User: The target is the UPF0386 protein Smed_0945 from Sinorhizobium medicae, or possibly one domain of it: MDISRAEQRILHHLAQGGRIEITREGKTITEIRCFTRDGWVYPGVDLELFRKLKRKRAIRSSAGKPYRITERGVRSELNNR

The starting design is an 88-residue minibinder: MSFSEEERRVAEEAVRKLKKLLRERASADTVAESLKEIIKALKRLDDKFLRNEGSFLQQVLKHIKKKGKVPRSPLKFVIHELEFALSE

Computed backbone of the complex, before any changes:
Amino acid sequence: MDISRAEQRILHHLAQGGRIEITREGKTITEIRCFTRDGWVYPGVDLELFRKLKRKRAIRSSAGKPYRITERGVRSELNNR
Amino acid sequence: MSFSEEERRVAEEAVRKLKKLLRERASADTVAESLKEIIKALKRLDDKFLRNEGSFLQQVLKHIKKKGKVPRSPLKFVIHELEFALSE
């Protein structure tokens, strides 16, 4: 899987235990927050980046829980070094 | 996208300063003053990643001002993020 430098940097962060939380109004995403393992807010994830990572199956969520890196995402981060 | 010479220099200096602050267990006031300068240097750069690191450090600076204590984990996080980007 080809990933951009921006994507690789975010995947590196998520592999450290980070997560992405989204806020919706209806079907529209109104806010995206990326958290470090310890709960600090990282401002580097916008909607375009989030959608790209989701489309590439590098992150996932189940039942409205925070998005976390997948095994596919971890492999992509390591292979694109 | 590769860092410019100035961007690399600023990022390397930020790493050096942050490592020194942690190694010396600098006071909250000393860390706050250093963070102000690091943030200013990062946020004037063209590179979005470096500006975002500056914004993250602003959150840490705000915490230090409110609590009077230096949280070590977010400073280590920034060091690791900058080193990862510099190794590209």
């Amino acid at each position: 899987m080809d990933i951009s430098r921006a994507e690789q940097r975010i995947l590196h962060h998520l592999a450290q235990g980070g997560r992405i939380e989204i806020t919706r109004e209806g079907k529209t995403i109104t806010e995206i927050r990326c958290f470090t393992r310890d709960g600090w807010v990282y401002p580097g994830v916008d909607l375009e980046l989030f959608r790209k990572l989701k489309r590439k199956r590098a992150i996932r969520s189940s039942a409205g829980k925070p998005y976390r890196i997948t095994e596919r995402g971890v492999r992509s981060e390591l292979n694109n070094r | 996208m590769s860092f410019s010479e100035e961007e690399r220099r600023v990022a390397e200096e930020a790493v050096r300063k942050l490592k020194k602050l942690l190694r010396e267990r600098a006071s909250a006031d000393t860390v706050a003053e250093s963070l102000k300068e690091i943030i200013k240097a990062l946020k004037r750069l063209d590179d979005k990643f470096l500006r975002n690191e500056g914004s993250f450090l602003q959150q840490v600076l705000k915490h230090i001002k409110k609590k009077g204590k230096v949280p070590r984990s977010p400073l280590k996080f920034v060091i690791h993020e900058l080193e990862f980007a510099l190794s590209e």

Where does it sit?

Reply: It covers a target helix bearing Arg5, Arg9, His12 and His13, and a loop containing Trp40, Tyr42 and Pro43, mainly using its own third and fourth helices. All structures and binding effects here, however plausible, are computed rather than measured.

User: Call the best design so far the template. The first step puts arginine in place of Ser73, glutamine in place of Glu81 and tyrosine in place of Glu88. Ser73 hydrogen-bonds to target Asp38, Glu81 grazes the site, and Glu88 salt-bridges to target Arg5 and Arg9. Is the effect on affinity positive, negative, or null?

Reply: About null, as predicted, so the template stays. Arg73 pairs with target Asp38 but nears positive Arg37, while Tyr88 trades the salt bridges for a hydrogen bond to target Gln8. Gains and losses may cancel.

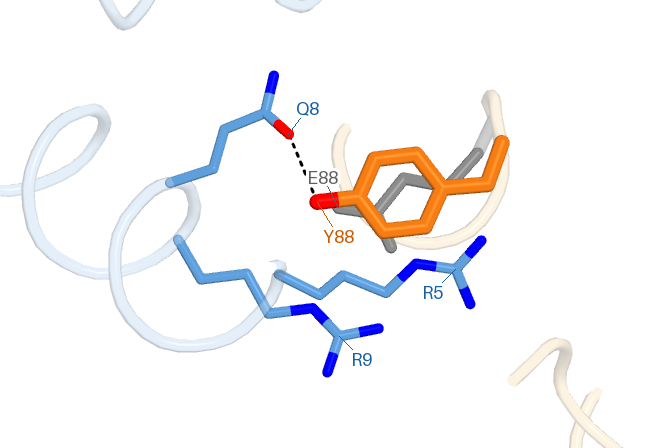
Tyrosine (orange) in place of Glu88 (gray), with target Arg5, Gln8 and Arg9 (blue). Each close-up shows one of several predicted models, with close polar atoms joined by dashes; some don't hold up in repeat predictions, and the text doesn't count them.

User: Binder Phe56, in helix 3, rests against target Thr36, Trp40, Val41 and Tyr42. Does tyrosine in place of Phe56, again with arginine in place of Ser73, make a weaker binder?

Reply: Yes, far weaker in the prediction. No reliable bound arrangement emerges, so contacts cannot explain it. Since Arg73 is tolerated in the first step, suspicion falls on the tyrosine, whose hydroxyl may be costly to bury.

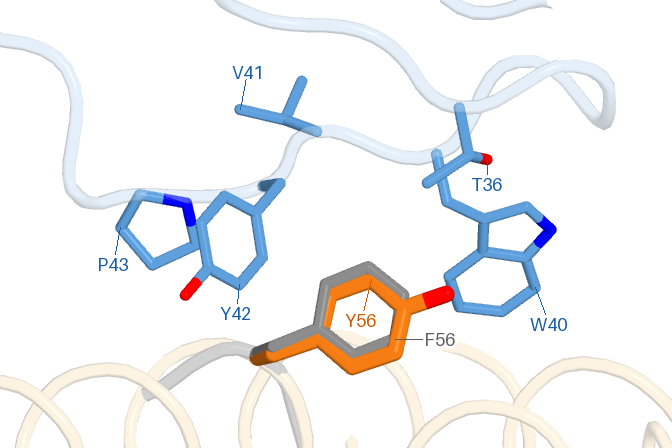
Tyrosine in place of Phe56, with target Thr36, Trp40 and Tyr42.

User: Binder His63 leans on target Trp40, and His80, in helix 4, has no lasting partner. Do tyrosine in place of His63 and asparagine in place of His80 compromise recognition?

Reply: No, predicted recognition improves, and this becomes the template. Tyr63 stays on Trp40, and Asn80 hydrogen-bonds to target His12 and Gln16. The larger ring, the new bonds or both could be responsible.

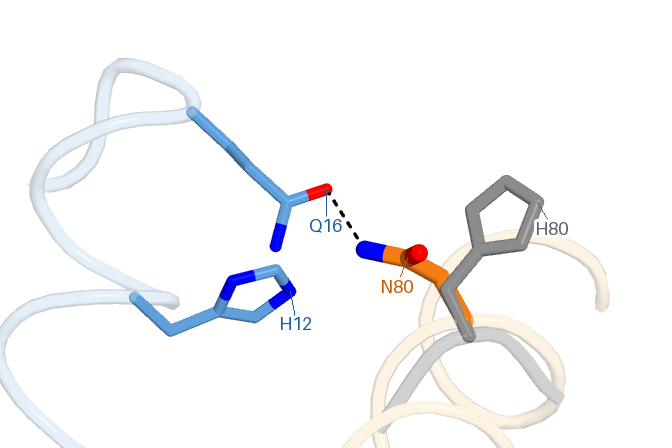
Asparagine in place of His80, with target His12 and Gln16.

User: Next come isoleucine in place of Tyr63, on target Trp40, and asparagine in place of Phe84, which touches target Gln8, Arg9, His12, Glu77 and Arg81. Does this variant outperform the template at binding?

Reply: No, it is predicted to underperform. Ile63 still meets Trp40, while Asn84 touches His12 and hydrogen-bonds to Gln8 and Arg81. Losing either ring's broad packing surface might account for the drop.

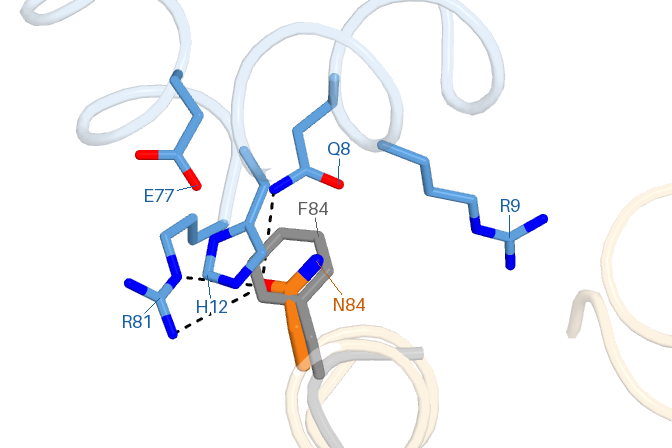
Asparagine in place of Phe84, with target Gln8, His12 and Arg81.

User: Take tryptophan in place of Phe49, glutamate in place of Phe84 and glutamine in place of Glu88. All three old residues contact target Arg9. How would you characterise the impact on the bound state?

Reply: The modelled bound state is greatly destabilised. Trp49 adds a hydrogen bond to target Tyr42 and Glu84 pairs with target Arg9 and Arg81, but Gln88 hardly engages and binder Asn80 loses its hydrogen bonds. Added bulk or relocated charge may unsettle the fit.

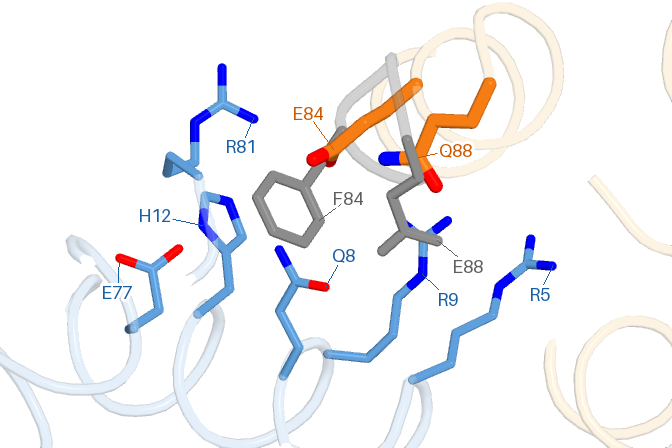
Glutamate in place of Phe84 and glutamine in place of Glu88, with target Arg5, Arg9 and Arg81.

User: Binder Met1 skims target Arg5 and Arg9, and Phe49 lies against the latter. With tyrosine in place of Met1 and asparagine in place of Phe49, is the effect on affinity positive, negative, or null?

Reply: Negative, by prediction. Tyr1 reaches Arg5 and Asn49 still meets Arg9, but binder Lys48 and Glu88 each lose a salt bridge, though Asp47 gains one. A small amide may cover arginine less well than a ring does.

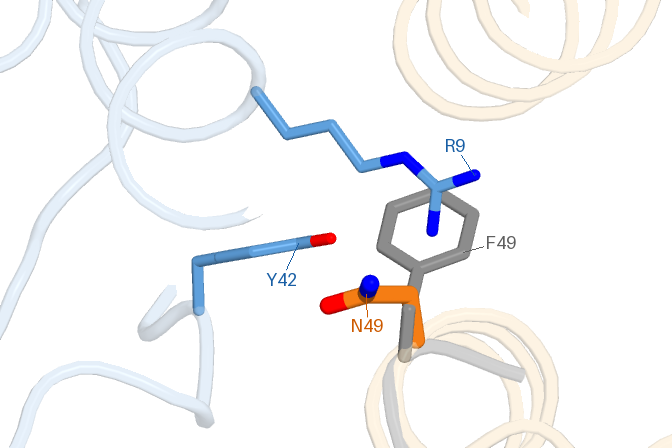
Asparagine in place of Phe49, with target Arg9 and Tyr42.

User: Try tyrosine in place of Phe49, beside target Arg9, and leucine in place of Glu81, which now hydrogen-bonds to target Gln16. Is this a weaker binder?

Reply: No, predicted binding is essentially unchanged, and neither swap is kept. Tyr49 holds on to Arg9, and Leu81 settles against target His13 and Tyr42. A similar ring seems acceptable at 49, and nonpolar packing may offset the lost bond.

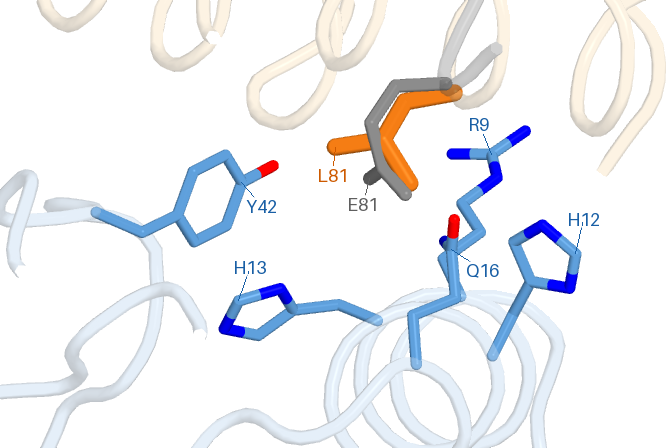
Leucine in place of Glu81, with target His13, Gln16 and Tyr42.

User: Binder Glu37, in helix 2, makes no regular target contact, while terminal Glu88 pairs with target Arg5 and Arg9. Do aspartate in place of Glu37 and glutamine in place of Glu88 compromise recognition?

Reply: No, computed recognition improves, and both swaps join the template. Gln88 lies along both arginines and hydrogen-bonds to target Gln8 and Arg9. Asp37 remains unengaged, so the likelier contributor is the amide, which can both donate and accept hydrogen bonds.

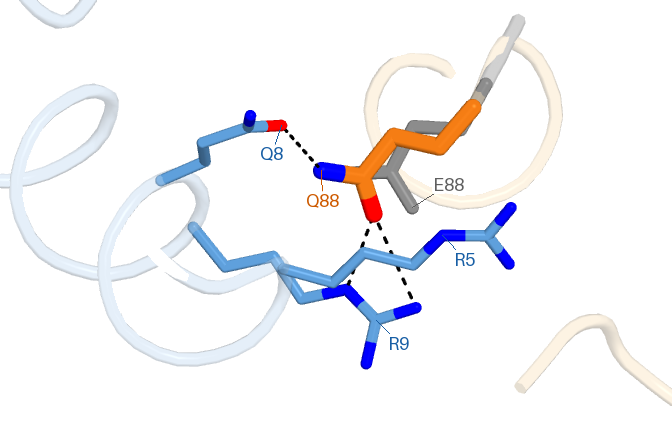
Glutamine in place of Glu88, with target Arg5, Gln8 and Arg9.

User: Does a variant with aspartate in place of that Gln88, and valine in place of Tyr63 on target Trp40, outperform the template?

Reply: No, it is expected to bind less well. Asp88 salt-bridges to target Arg5 and Arg9 but lacks the Gln8 bond, and Val63 still touches Trp40. Both branched replacements for Tyr63 accompany losses, hinting that a ring suits Trp40, though neither is tested alone.

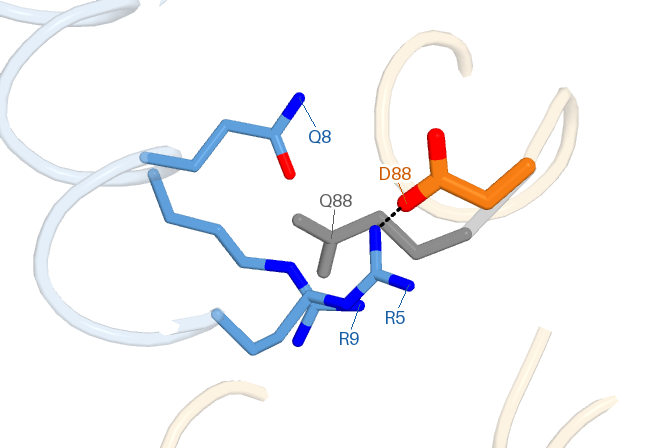
Aspartate in place of Gln88, with target Arg5, Gln8 and Arg9.

User: Consider tyrosine in place of Met1, leucine in place of Asn52 and tyrosine in place of Asn80. On the target, the old residues respectively brush Arg5, touch Pro43, and bond to His12 and Gln16. What happens to the bound state?

Reply: It is strongly destabilised in the model. Tyr1 meets target Arg9, Leu52 spans Pro43 and Gly44, and Tyr80 touches His12 without hydrogen bonding. Binder Glu53 and Phe56 both lose target Tyr42, suggesting that the new side chains shift helix 3.

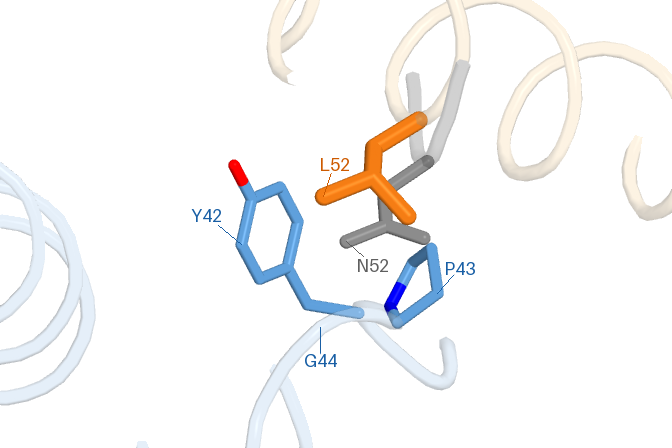
Leucine in place of Asn52, with target Tyr42, Pro43 and Gly44.

User: What about histidine in place of Met1, near target Arg5, and glutamate in place of Gln88, which bonds to target Gln8 and Arg9? Is the effect on affinity positive, negative, or null?

Reply: The predicted effect is negative. His1 makes a backbone hydrogen bond with Arg5 and Glu88 regains its salt bridges, but the Gln8 bond goes, as does binder Asn80's bond to target His12. Again, a neutral amide seems to suit 88 better than an acid.

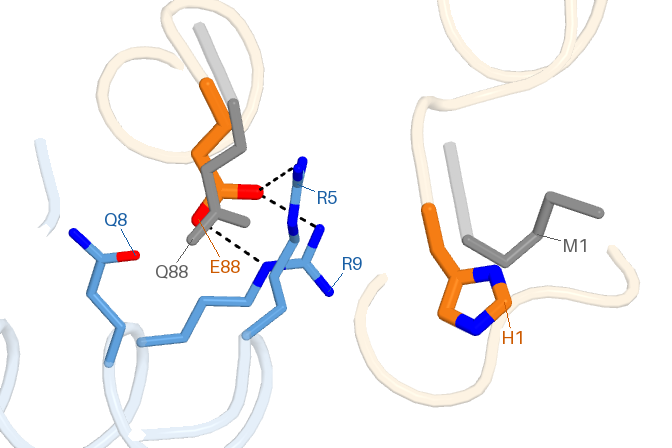
Glutamate in place of Gln88 and histidine in place of Met1, with target Arg5, Gln8 and Arg9.

User: Binder Glu53, in helix 3, hydrogen-bonds to target Tyr42. Does methionine in place of Glu53, with serine in place of the loosely engaged Met1, make a weaker binder?

Reply: No, a stronger one by prediction, and both swaps carry forward. Met53 presses against Tyr42, which binder Glu81 now contacts as Phe56 lets go. Ser1 only grazes the target, so nonpolar packing on the tyrosine ring is the likelier cause.

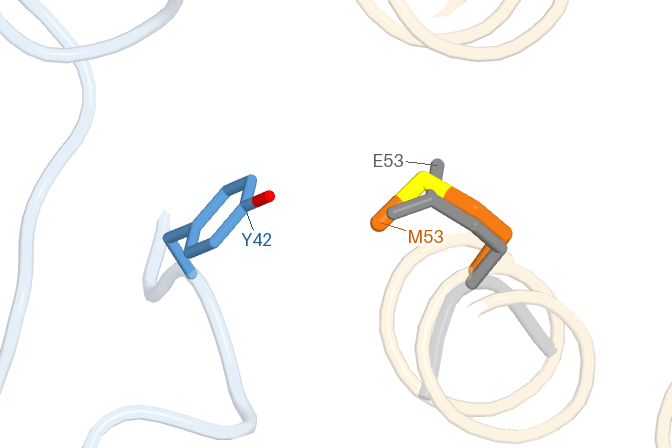
Methionine in place of Glu53, with target Tyr42.

User: This step puts glycine in place of Ser2, glutamate in place of Asp29 and methionine in place of Glu81. Ser2 skims target Arg5, Asp29 has no steady partner, and Glu81 hydrogen-bonds to target His12 and Tyr42. Is recognition compromised?

Reply: No, predicted recognition improves slightly, and the template takes all three. Met81 nestles among target Arg9, His13 and Tyr42, while Gly2 and Glu29 make little or no contact. A flexible nonpolar chain may fit here, though the earlier leucine variant's tie suggests a modest preference at most.

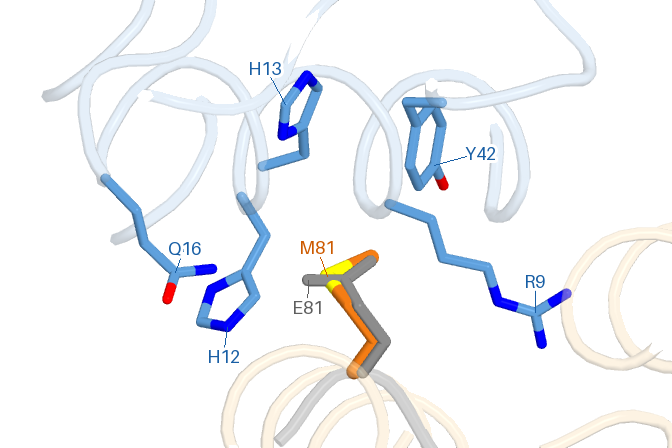
Methionine in place of Glu81, with target Arg9, His13 and Tyr42.

User: Binder Ser55 brushes target Pro43, and Phe77, in helix 4, contacts target His13, Thr36 and Tyr42. With alanine in place of Ser55 and valine in place of Phe77, does the variant outperform the template?

Reply: Yes, it outperforms in predicted binding and becomes the template. Val77 keeps Thr36 and Tyr42 but gives up His13, and Ala55 has no lasting contact. The contacts don't explain the gain; perhaps valine eases crowding or alanine steadies helix 3.

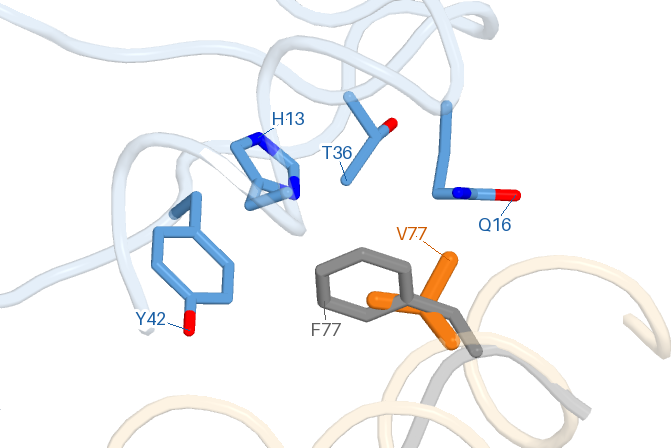
Valine in place of Phe77, with target His13, Thr36 and Tyr42.

User: Binder Ser1 has a backbone hydrogen bond with target Arg9, and Phe84 touches target Gln8, Arg9, His12 and Glu77. How do valine in place of Ser1 and asparagine in place of Phe84 affect the bound state?

Reply: The computed bound state is about unaltered, so the template stands. Val1 makes its backbone bond with target Arg5, and Asn84 bonds to Gln8 and touches His12. Polar contact may substitute for the ring, which would point to Ile63 in the earlier Asn84 loss, although the backgrounds differ.

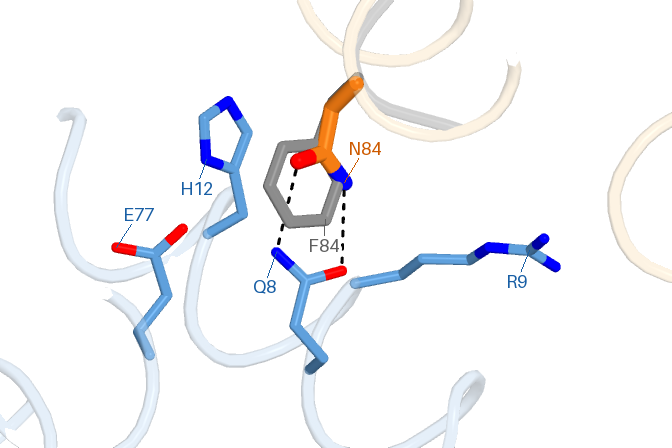
Asparagine in place of Phe84, with target Gln8, Arg9, His12 and Glu77.

User: Which design is best overall?

Reply: The current template, predicted to bind far better than the start: SGFSEEERRVAEEAVRKLKKLLRERASAETVAESLKDIIKALKRLDDKFLRNMGAFLQQVLKYIKKKGKVPRSPLKVVINMLEFALSQ

It carries Ser1, Gly2, Glu29, Asp37, Met53, Ala55, Tyr63, Val77, Asn80, Met81 and Gln88.

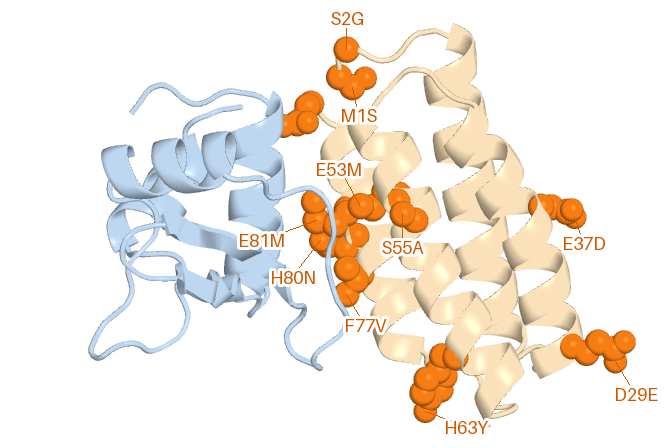
The final complex, with the target pale blue, the binder pale orange and changed side chains as orange spheres.

User: What does this target want from a binder?

Reply: The predictions favor aromatic and nonpolar cover for the target loop: binder Phe56 across it, Val60, Tyr63, Pro71 and Pro74 around target Trp40, and Met53, Val77 and Met81 against target Tyr42. Binder Gln59 and Ser73 add hydrogen bonds to the target's Val41 backbone and Asp38.

Along the target helix, they favor neutral amides at binder positions 80 and 88 and phenylalanine or tyrosine at 49, while 84 can accept phenylalanine or asparagine. They lean against tyrosine at 56 or 80, leucine at 52, branched chains at 63, tryptophan or asparagine at 49, and acids at 84 or 88 despite the nearby arginines. Because the swaps come in groups, each preference remains an inference.